# Nanobody design review: a bacterial helix-turn-helix protein

The starting design was a 118-residue nanobody (VHH), modelled against a largely helical surface of a bacterial helix-turn-helix domain-containing protein. All structures and binding effects described here were computed, and none was measured.

Target sequence: MSDQPDEILTIDEVAAFLKAGKRTVYRLAASGKLPAFKLGGTWRFRRSDLDQWIASRVGKAMVDDDEGAE

Starting design: QVQLVESGGGLVQPGGSLRLSCAASGFSLSDAFMTWVRQAPGKGPEWIAVILGDYSLFRTDSTKGRFTISRDNAKNTLYLQMTSLKPEDTALYYCAKDDLLNEALDYRGPGTQVTVSS

The predicted pose of the binder on its target:
């Protein structure tokens, strides 16, 4: 498959995906810290946005830690 | 207490293969984001792949096409299968327990050296 279809996830699916509590996912979405959009008054998430969010947070962990950890 | 111990590195020729292991203790690998990181001489650390449960993500398409990340829950051990190795893959490889919610690596191992040289 050259391109994956962009899957749309619910709060429950994102909580399972991240192994986090639903309240945590809701707070991250509502505060703008987790990329999300509203559809019919409920939060929705694109899988591609979640992948980019994960890559960004792993990358920030590299920057915020000591470089060249021995 | 949490410990991570990598093994499986060594000297290989270009095109060769290695399987790295990361033995974890003090927590269950199935409950944590785990990251393989490498650091080449004179460069900063570079994350390669992250895994949680059945989810995984590679930082670049190049390593995605040559490397496979996996886990054995019974042995609480993380693996990085590397194939088609290139001299630019030469680095110290280590695993880390990643806390994505706090943008921090909680723990890391001492690493295992991979050297790809003709």
């Amino acid at each position: 498959m050259s391109d994956q279809p962009d899957e749309i996830l619910t709060i429950d699916e994102v909580a399972a995906f991240l192994k986090a509590g639903k309240r945590t996912v809701y707070r991250l979405a509502a505060s703008g810290k987790l990329p999300a959009f509203k559809l019919g008054g409920t939060w929705r998430f694109r899988r591609s946005d979640l992948d980019q969010w994960i890559a960004s947070r792993v990358g920030k962990a590299m920057v915020d830690d000591d470089e060249g950890a021995e | 207490q949490v410990q991570l111990v990598e093994s499986g590195g060594g000297l290989v020729q270009p095109g060769g293969s290695l399987r790295l292991s990361c033995a974890a203790s003090g927590f269950s690998l199935s409950d944590a984001f785990m990251t393989w990181v490498r650091q080449a001489p004179g460069k900063g650390p570079e994350w390669i792949a992250v895994i949680l449960g059945d989810y995984s993500l590679f930082r670049t398409d190049s390593t995605k096409g040559r490397f496979t990340i996996s886990r054995d829950n019974a042995k609480n051990t993380l693996y990085l299968q590397m194939t088609s190795l290139k001299p630019e893959d030469t680095a110290l490889y280590y695993c880390a327990k990643d806390d994505l919610l706090n943008e921090a690596l909680d723990y890391r191992g001492p690493g295992t050296q991979v050297t790809v040289s003709s």

Numbering runs sequentially along each chain, without an antibody scheme. The binder's F33 in CDR1 and L52, Y55 and L57 in CDR2 together covered target F17, L18, K19, D51, I54 and A55. In CDR3, the backbones of L100 and L101 hydrogen-bonded to target R57, with which binder E103 formed a salt bridge. Framework residues V37, P45 and W47 joined CDR3's L105 around target M62. This design served as the first lead.

## Step 1: D31N + Y55H

Binder D31 grazed target K19, while binder Y55 lay against target F17, D51 and I54 and hydrogen-bonded to D51. Changing them to asparagine and histidine was predicted to diminish binding, so the starting design stayed. The variant could not be placed reliably. Histidine may be too short to replace tyrosine's packing and hydrogen bond, although the mutations were not tested separately.

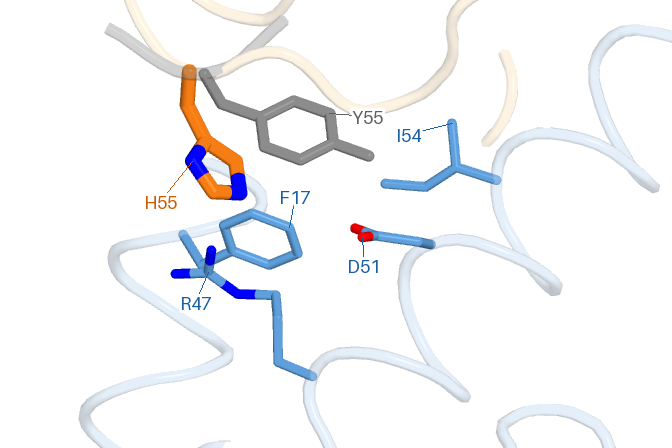
Y55H laid onto the earlier pose near target F17, R47, D51 and I54, with the old side chain gray, the new one orange and target residues blue. These views use one predicted model apiece and draw its polar contacts as dashes; the text follows the consensus of the predictions, so the two can differ.

## Step 2: L57D + L100I

Two binder leucines changed: L57, which rested on target D51, I54 and A55, and L100, which met target I54, R57 and V58. The pair ranked lower and was dropped. No dependable pose emerged. Aspartate would plausibly remove hydrophobic cover and bring a negative charge close to target D51, but the isoleucine may also have contributed.

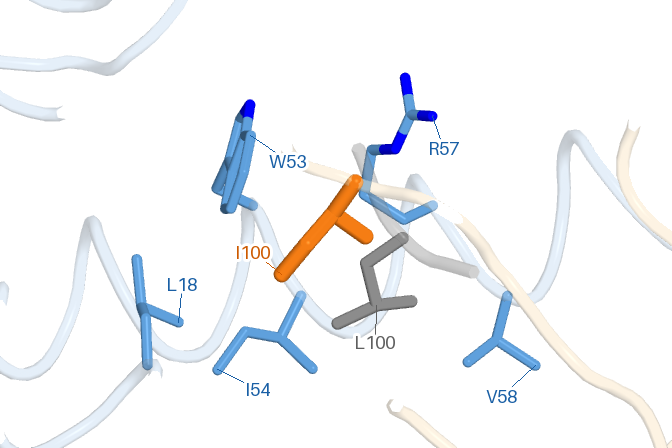
L100I with target L18, W53, I54, R57 and V58.

## Step 3: L57H

Histidine alone replaced binder L57 over target D51, I54 and A55. Predicted affinity decreased, and the leucine stayed. The variant's placement was uncertain, but as a single mutation it suggested that a polar ring suits this stretch of helix less well than an aliphatic side chain.

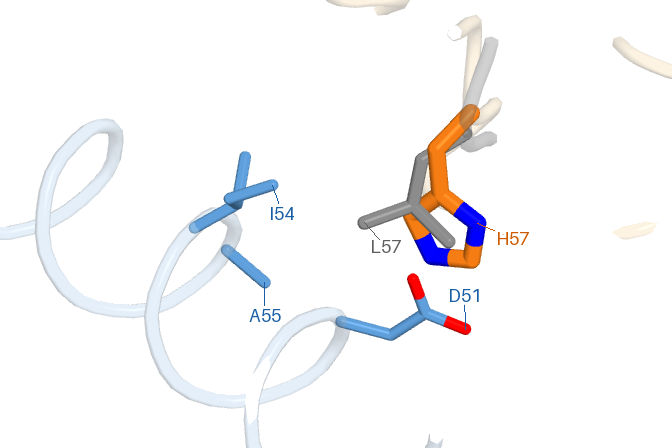
L57H beside target D51, I54 and A55.

## Step 4: E103S

Binder E103, here changed to serine, lay along target R57 and K60, pairing with R57 but also sitting near the negatively charged target D64. The variant ranked about level with the current lead and was not adopted. Serine made no lasting contact, while binder V50 gained packing against target V58, and binder L101 against target W53. These gains, or relief of charge repulsion, may have offset the lost salt bridge.

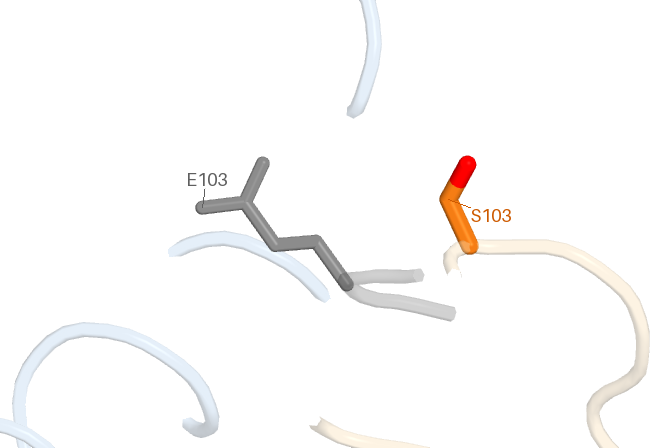
E103S with the old binder laid onto the new pose and no target residue near enough to draw.

## Step 5: L100V + L105I

In CDR3, L100 contacted target I54, R57 and V58, and L105 leaned on target M62. With valine and isoleucine in their places, the design outperformed the start in silico and became the current lead.

Binder V100 kept the packing and backbone hydrogen bond with target R57, and binder I105 settled on target A61. Binder V50 and L101 again picked up target V58 and W53, respectively. The β-branched side chains may have favored a better-fitting loop shape, though neither could be credited alone.

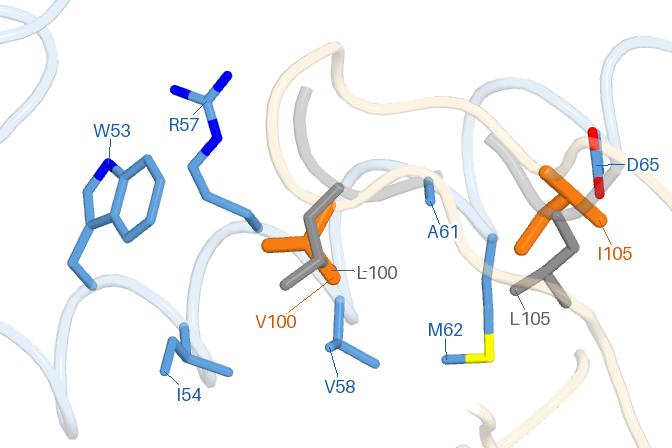
L100V + L105I with target W53, I54, R57, V58, A61, M62 and D65.

## Step 6: S56T

Binder S56, in CDR2, had no persistent contact with the target. Threonine there was expected to hurt binding severely and was rejected. Modelling gave no trustworthy pose, and contacts did not explain the loss. The added methyl group might disturb the turn that positions binder Y55 and L57.

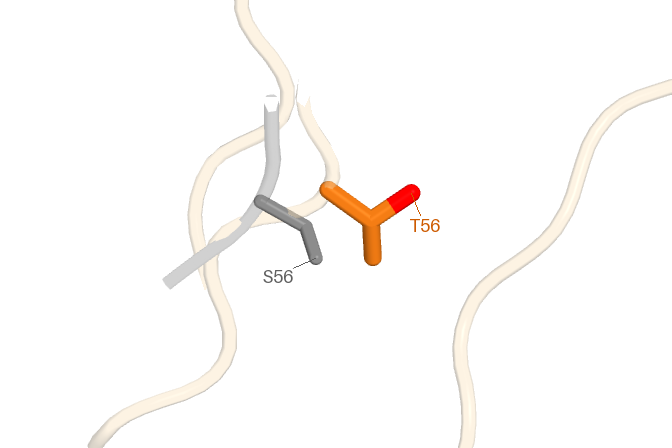
S56T laid onto the earlier pose, with no target residue within drawing range.

## Step 7: D31S + I105V

Serine replaced binder D31, at the edge of target K19, and valine replaced binder I105, on target A61. Predicted affinity was essentially unchanged, so the current lead stood. The serine still brushed target K19 and the valine still reached target A61, suggesting that neither the charge nor the extra carbon mattered much at this stage.

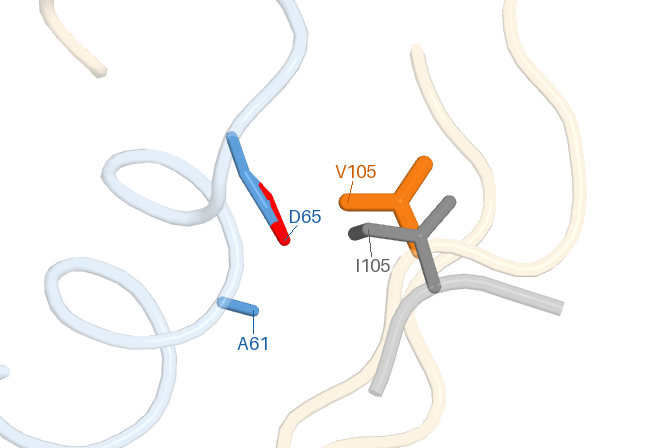
I105V beside target A61 and D65.

## Step 8: F33L + E103R

Binder F33 sat against target L18 and I54, and binder E103 against target R57 and K60, its salt bridge now made with K60. Substituting leucine and arginine gave a design that underperformed in silico and was set aside. Its binding geometry was unresolved. Losing the aromatic ring could have loosened the packing, or the arginine could have been repelled by the two basic target residues.

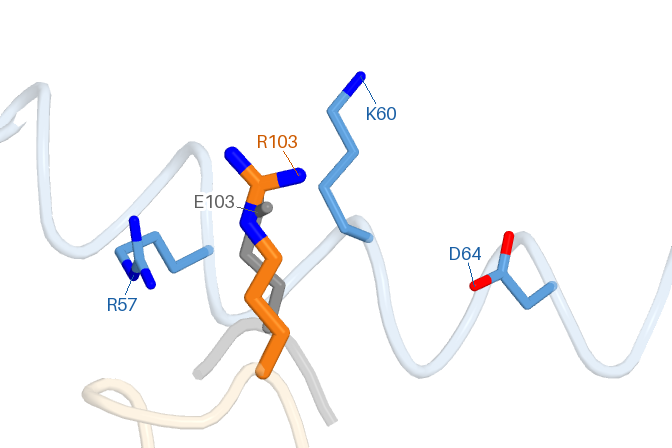
E103R near target R57, K60 and D64.

## Step 9: L52Q + E103G

Glutamine replaced binder L52, which covered target L18 and K19, and glycine replaced binder E103, still paired with target K60. Predicted affinity increased, and both mutations entered the current lead.

The new residues made only glancing contacts, Q52 with target F17 and K19 and G103 with target R57 and K60. Elsewhere, binder F33 gained target F17, and binder D98 met target V58 and hydrogen-bonded to the backbone of target G59. Binder V37 and W47 lost target M62, and binder L101 lost target W53. The benefit probably came from a resettled interface, perhaps eased by glycine's flexibility, but the two effects were not separable.

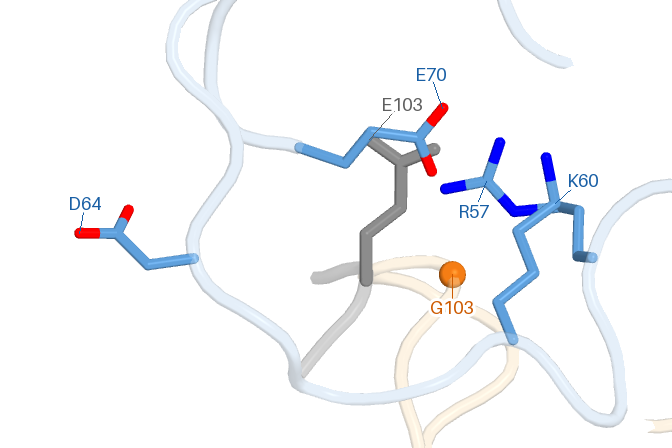
E103G with target R57, K60, D64 and E70.

## Step 10: Q52F + Y107M

Phenylalanine and methionine replaced two lightly engaged binder residues, Q52 near target F17 and K19 and Y107 near target M62. The result ranked lower and was not kept.

Binder F52 pressed against target L18 and K19, while binder M107 found no stable partner. Binder S30 gained a backbone hydrogen bond to target K19 and binder Y55 reached target R47, but binder F33 lost target F17. That contact had also been absent with leucine at 52, so a hydrophobic residue there may compete with F33, though the methionine could equally have been responsible.

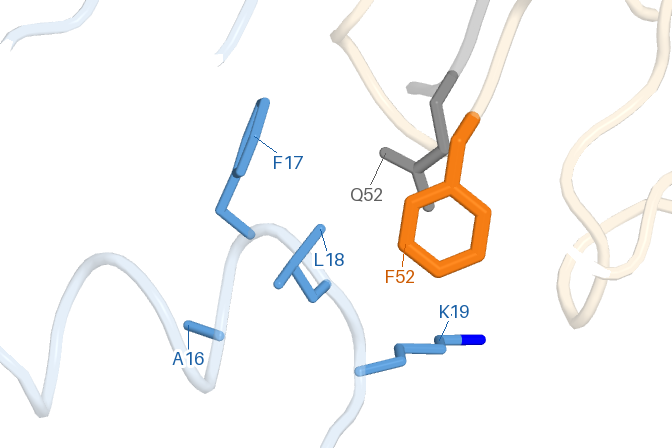
Q52F beside target A16, F17, L18 and K19.

## Step 11: N102R

Binder N102, in CDR3, only skimmed target R57. Arginine in its place was predicted to boost binding and was carried forward. It made just faint contact with target R57 and M62, and binder V100 stopped packing against target R57. These contacts offered no clear reason for the gain.

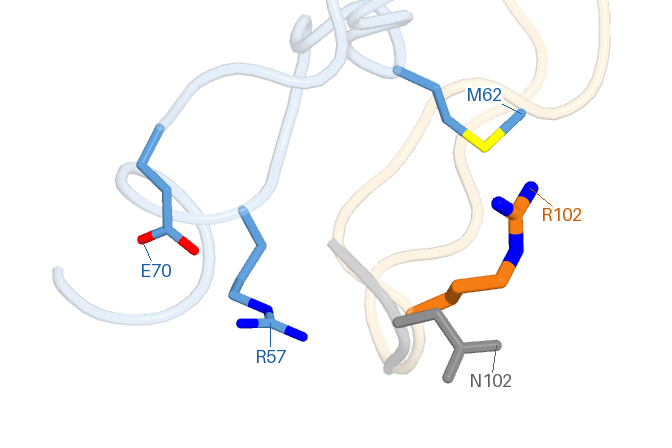
N102R with target R57, M62 and E70.

## Step 12: D31Y + L57F

Aromatic residues replaced binder D31, marginally in contact with target K19, and binder L57, seated on target D51, I54 and A55. Predicted affinity decreased sharply, and the current lead was retained.

The tyrosine remained peripheral at target K19. The phenylalanine touched target D51 but not I54 or A55, and binder V50 lost target V58. A rigid ring at 57 probably fitted the helix poorly, although a cost from the tyrosine could not be excluded.

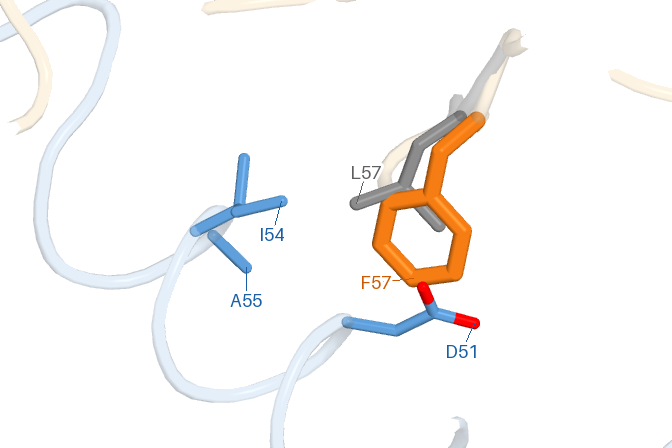
L57F beside target D51, I54 and A55.

## Step 13: S56T

Threonine was tried at binder S56 in the updated lead, where the serine still had no regular target partner. It ranked far lower and was discarded. Once more the complex could not be modelled with confidence. The same result in two backgrounds pointed to a requirement of the CDR2 loop itself.

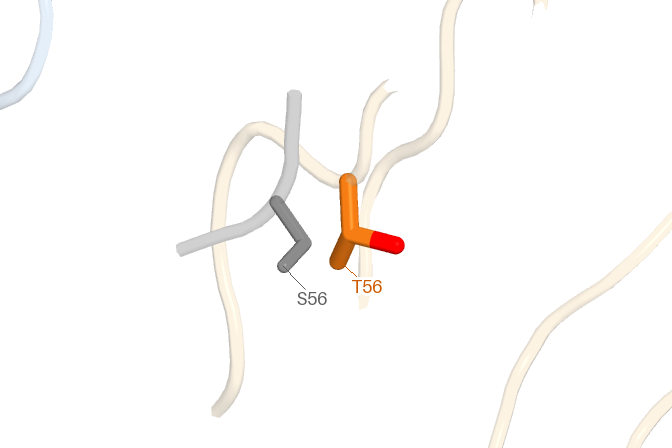
S56T, with no target residue close enough to show.

## Step 14: L101I

Binder L101, changed here to its isomer, held target R57 through a backbone hydrogen bond. The variant performed about equally in silico, and leucine remained. Isoleucine preserved the bond and added contact with target L18. The backbone interaction, available to either residue, may have mattered more than the branching.

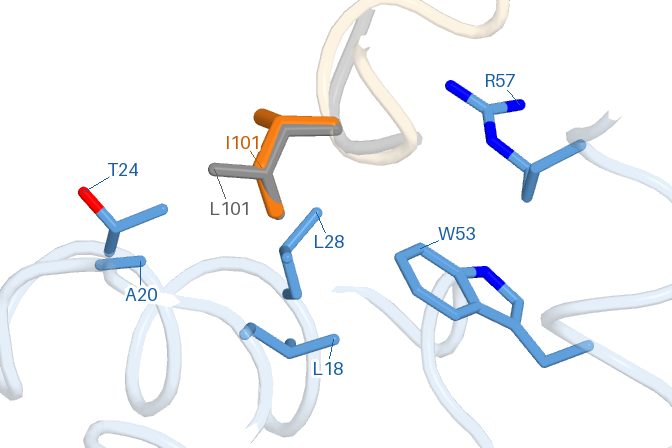
L101I among target L18, A20, T24, L28, W53 and R57.

## Step 15: T35N + D98P

Binder T35 lightly contacted target V58 and G59, while binder D98 rested on target V58 and hydrogen-bonded to the G59 backbone. Asparagine and proline at these sites were predicted to diminish binding greatly, and neither was kept. No convincing pose was found. Proline may have distorted the base of CDR3, or asparagine may have fitted badly beside target V58.

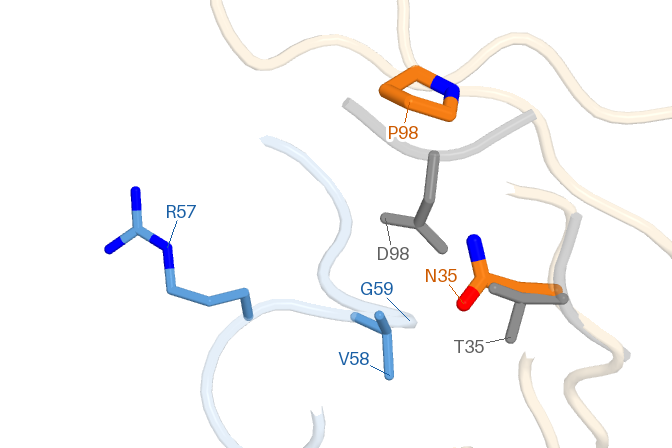
T35N + D98P laid onto the earlier pose near target R57, V58 and G59.

## Step 16: F33Y

This mutation added a hydroxyl to binder F33, whose ring lay among target F17, L18 and I54. It was expected to hurt binding, so phenylalanine stayed.

Tyrosine hydrogen-bonded to the backbone of target F17 and kept target I54, but no longer packed against target F17 or L18. Binder L101 gained target A20. The new polar bond apparently did not repay the lost hydrophobic contact.

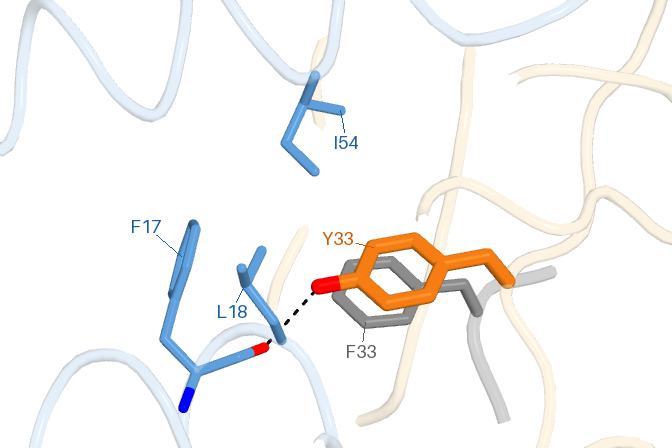
F33Y with target F17, L18 and I54.

## Step 17: D98V

Valine replaced binder D98, which contacted target V58 and hydrogen-bonded to the backbone of target G59. The variant ranked higher and became the current lead.

Binder V98 itself only grazed target A61. However, binder V37 and W47 regained target M62, and binder D31 formed a salt bridge with target K19. Binder I105 gave up its packing on target G59 and K60 and its backbone hydrogen bond with K60. Removing a charge beside hydrophobic target V58 may have let the complex settle more favorably.

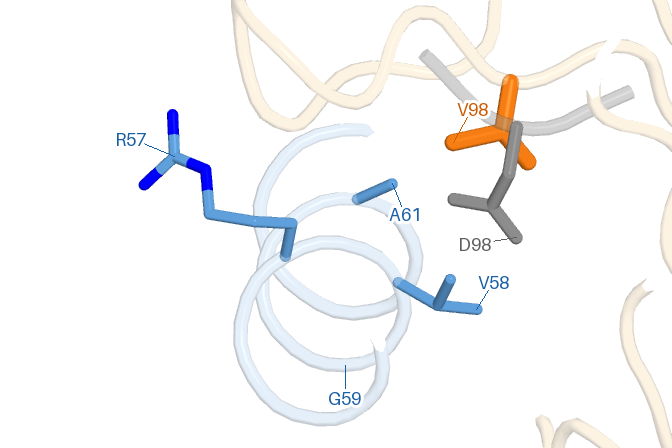
D98V near target R57, V58, G59 and A61.

## Step 18: V100G

Binder V100 lay on target I54, with its backbone hydrogen-bonded to target R57. Trimmed to glycine, it underperformed by a wide margin in silico, and valine was retained. The variant had no well-defined placement. Glycine can make the same backbone bond, so lost hydrophobic packing or a looser loop was the likelier cause.

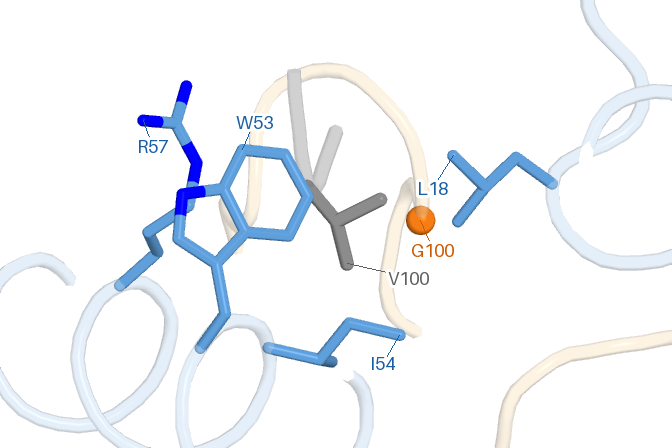
V100G with target L18, W53, I54 and R57.

## Step 19: L101Q + A104I

Binder L101 now touched target T24 as well as bonding to target R57, and binder A104 just reached target A61. With glutamine and isoleucine there, predicted affinity decreased and the current lead stood.

Glutamine kept the backbone bond but lost target T24, while isoleucine gained no firmer hold on target A61. Since isoleucine had been tolerated at 101, the loss of hydrophobic character there was a plausible cause, though not an isolated one.

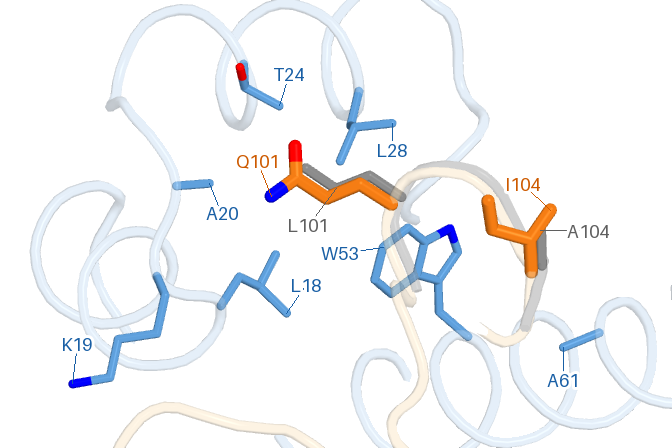
L101Q + A104I with target L18, K19, A20, T24, L28, W53 and A61.

## Final design: L52Q + D98V + L100V + N102R + E103G + L105I

The best design was the lead from step 17, which also carried the mutations of steps 5, 9 and 11. It ranked far higher than the start, and its interface was predicted with confidence.

Final sequence: QVQLVESGGGLVQPGGSLRLSCAASGFSLSDAFMTWVRQAPGKGPEWIAVIQGDYSLFRTDSTKGRFTISRDNAKNTLYLQMTSLKPEDTALYYCAKVDVLRGAIDYRGPGTQVTVSS

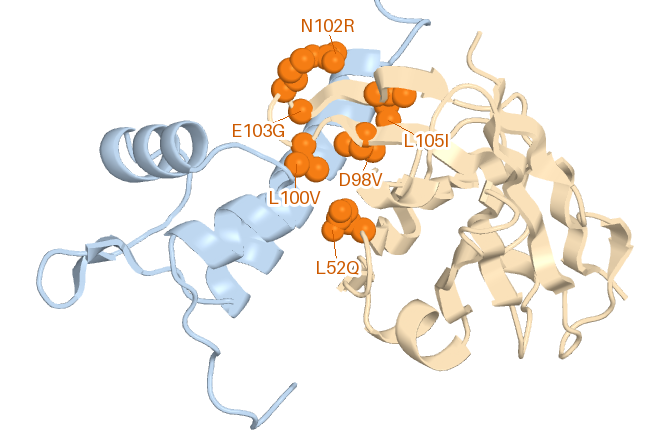
The whole final complex, with the target pale blue, the binder pale orange and side chains that differ from the start as orange spheres.

## What this target wants from a binder

The predictions favored closely fitted hydrophobic cover for target F17, L18, I54, A55 and V58. Binder F33, W47, V50, Y55, L57 and V100 supplied it, with phenylalanine preferred at 33, leucine at 57 and an aliphatic side chain at 100. Binder Y55 added a hydrogen bond to target D51, and binder D31 a salt bridge to target K19. Binder V37, P45, W47 and I105 gathered around target M62.

In CDR3, the favored design relied on backbone hydrogen bonds, from binder V100, L101 and R102 to target R57 and from binder G103 to target A61. The acidic side chains at binder 98 and 103 were dispensable. Valine was preferred at 98, leucine or isoleucine served at 101, and arginine was preferred at 102 for unclear reasons.

The predictions argued most clearly against binder S56T and V100G, and also against F33Y and L57H. Aspartate or phenylalanine at 57, histidine at 55, phenylalanine at 52, proline at 98, glutamine at 101 and arginine at 103 ranked lower only in paired mutations, so those warnings were less certain.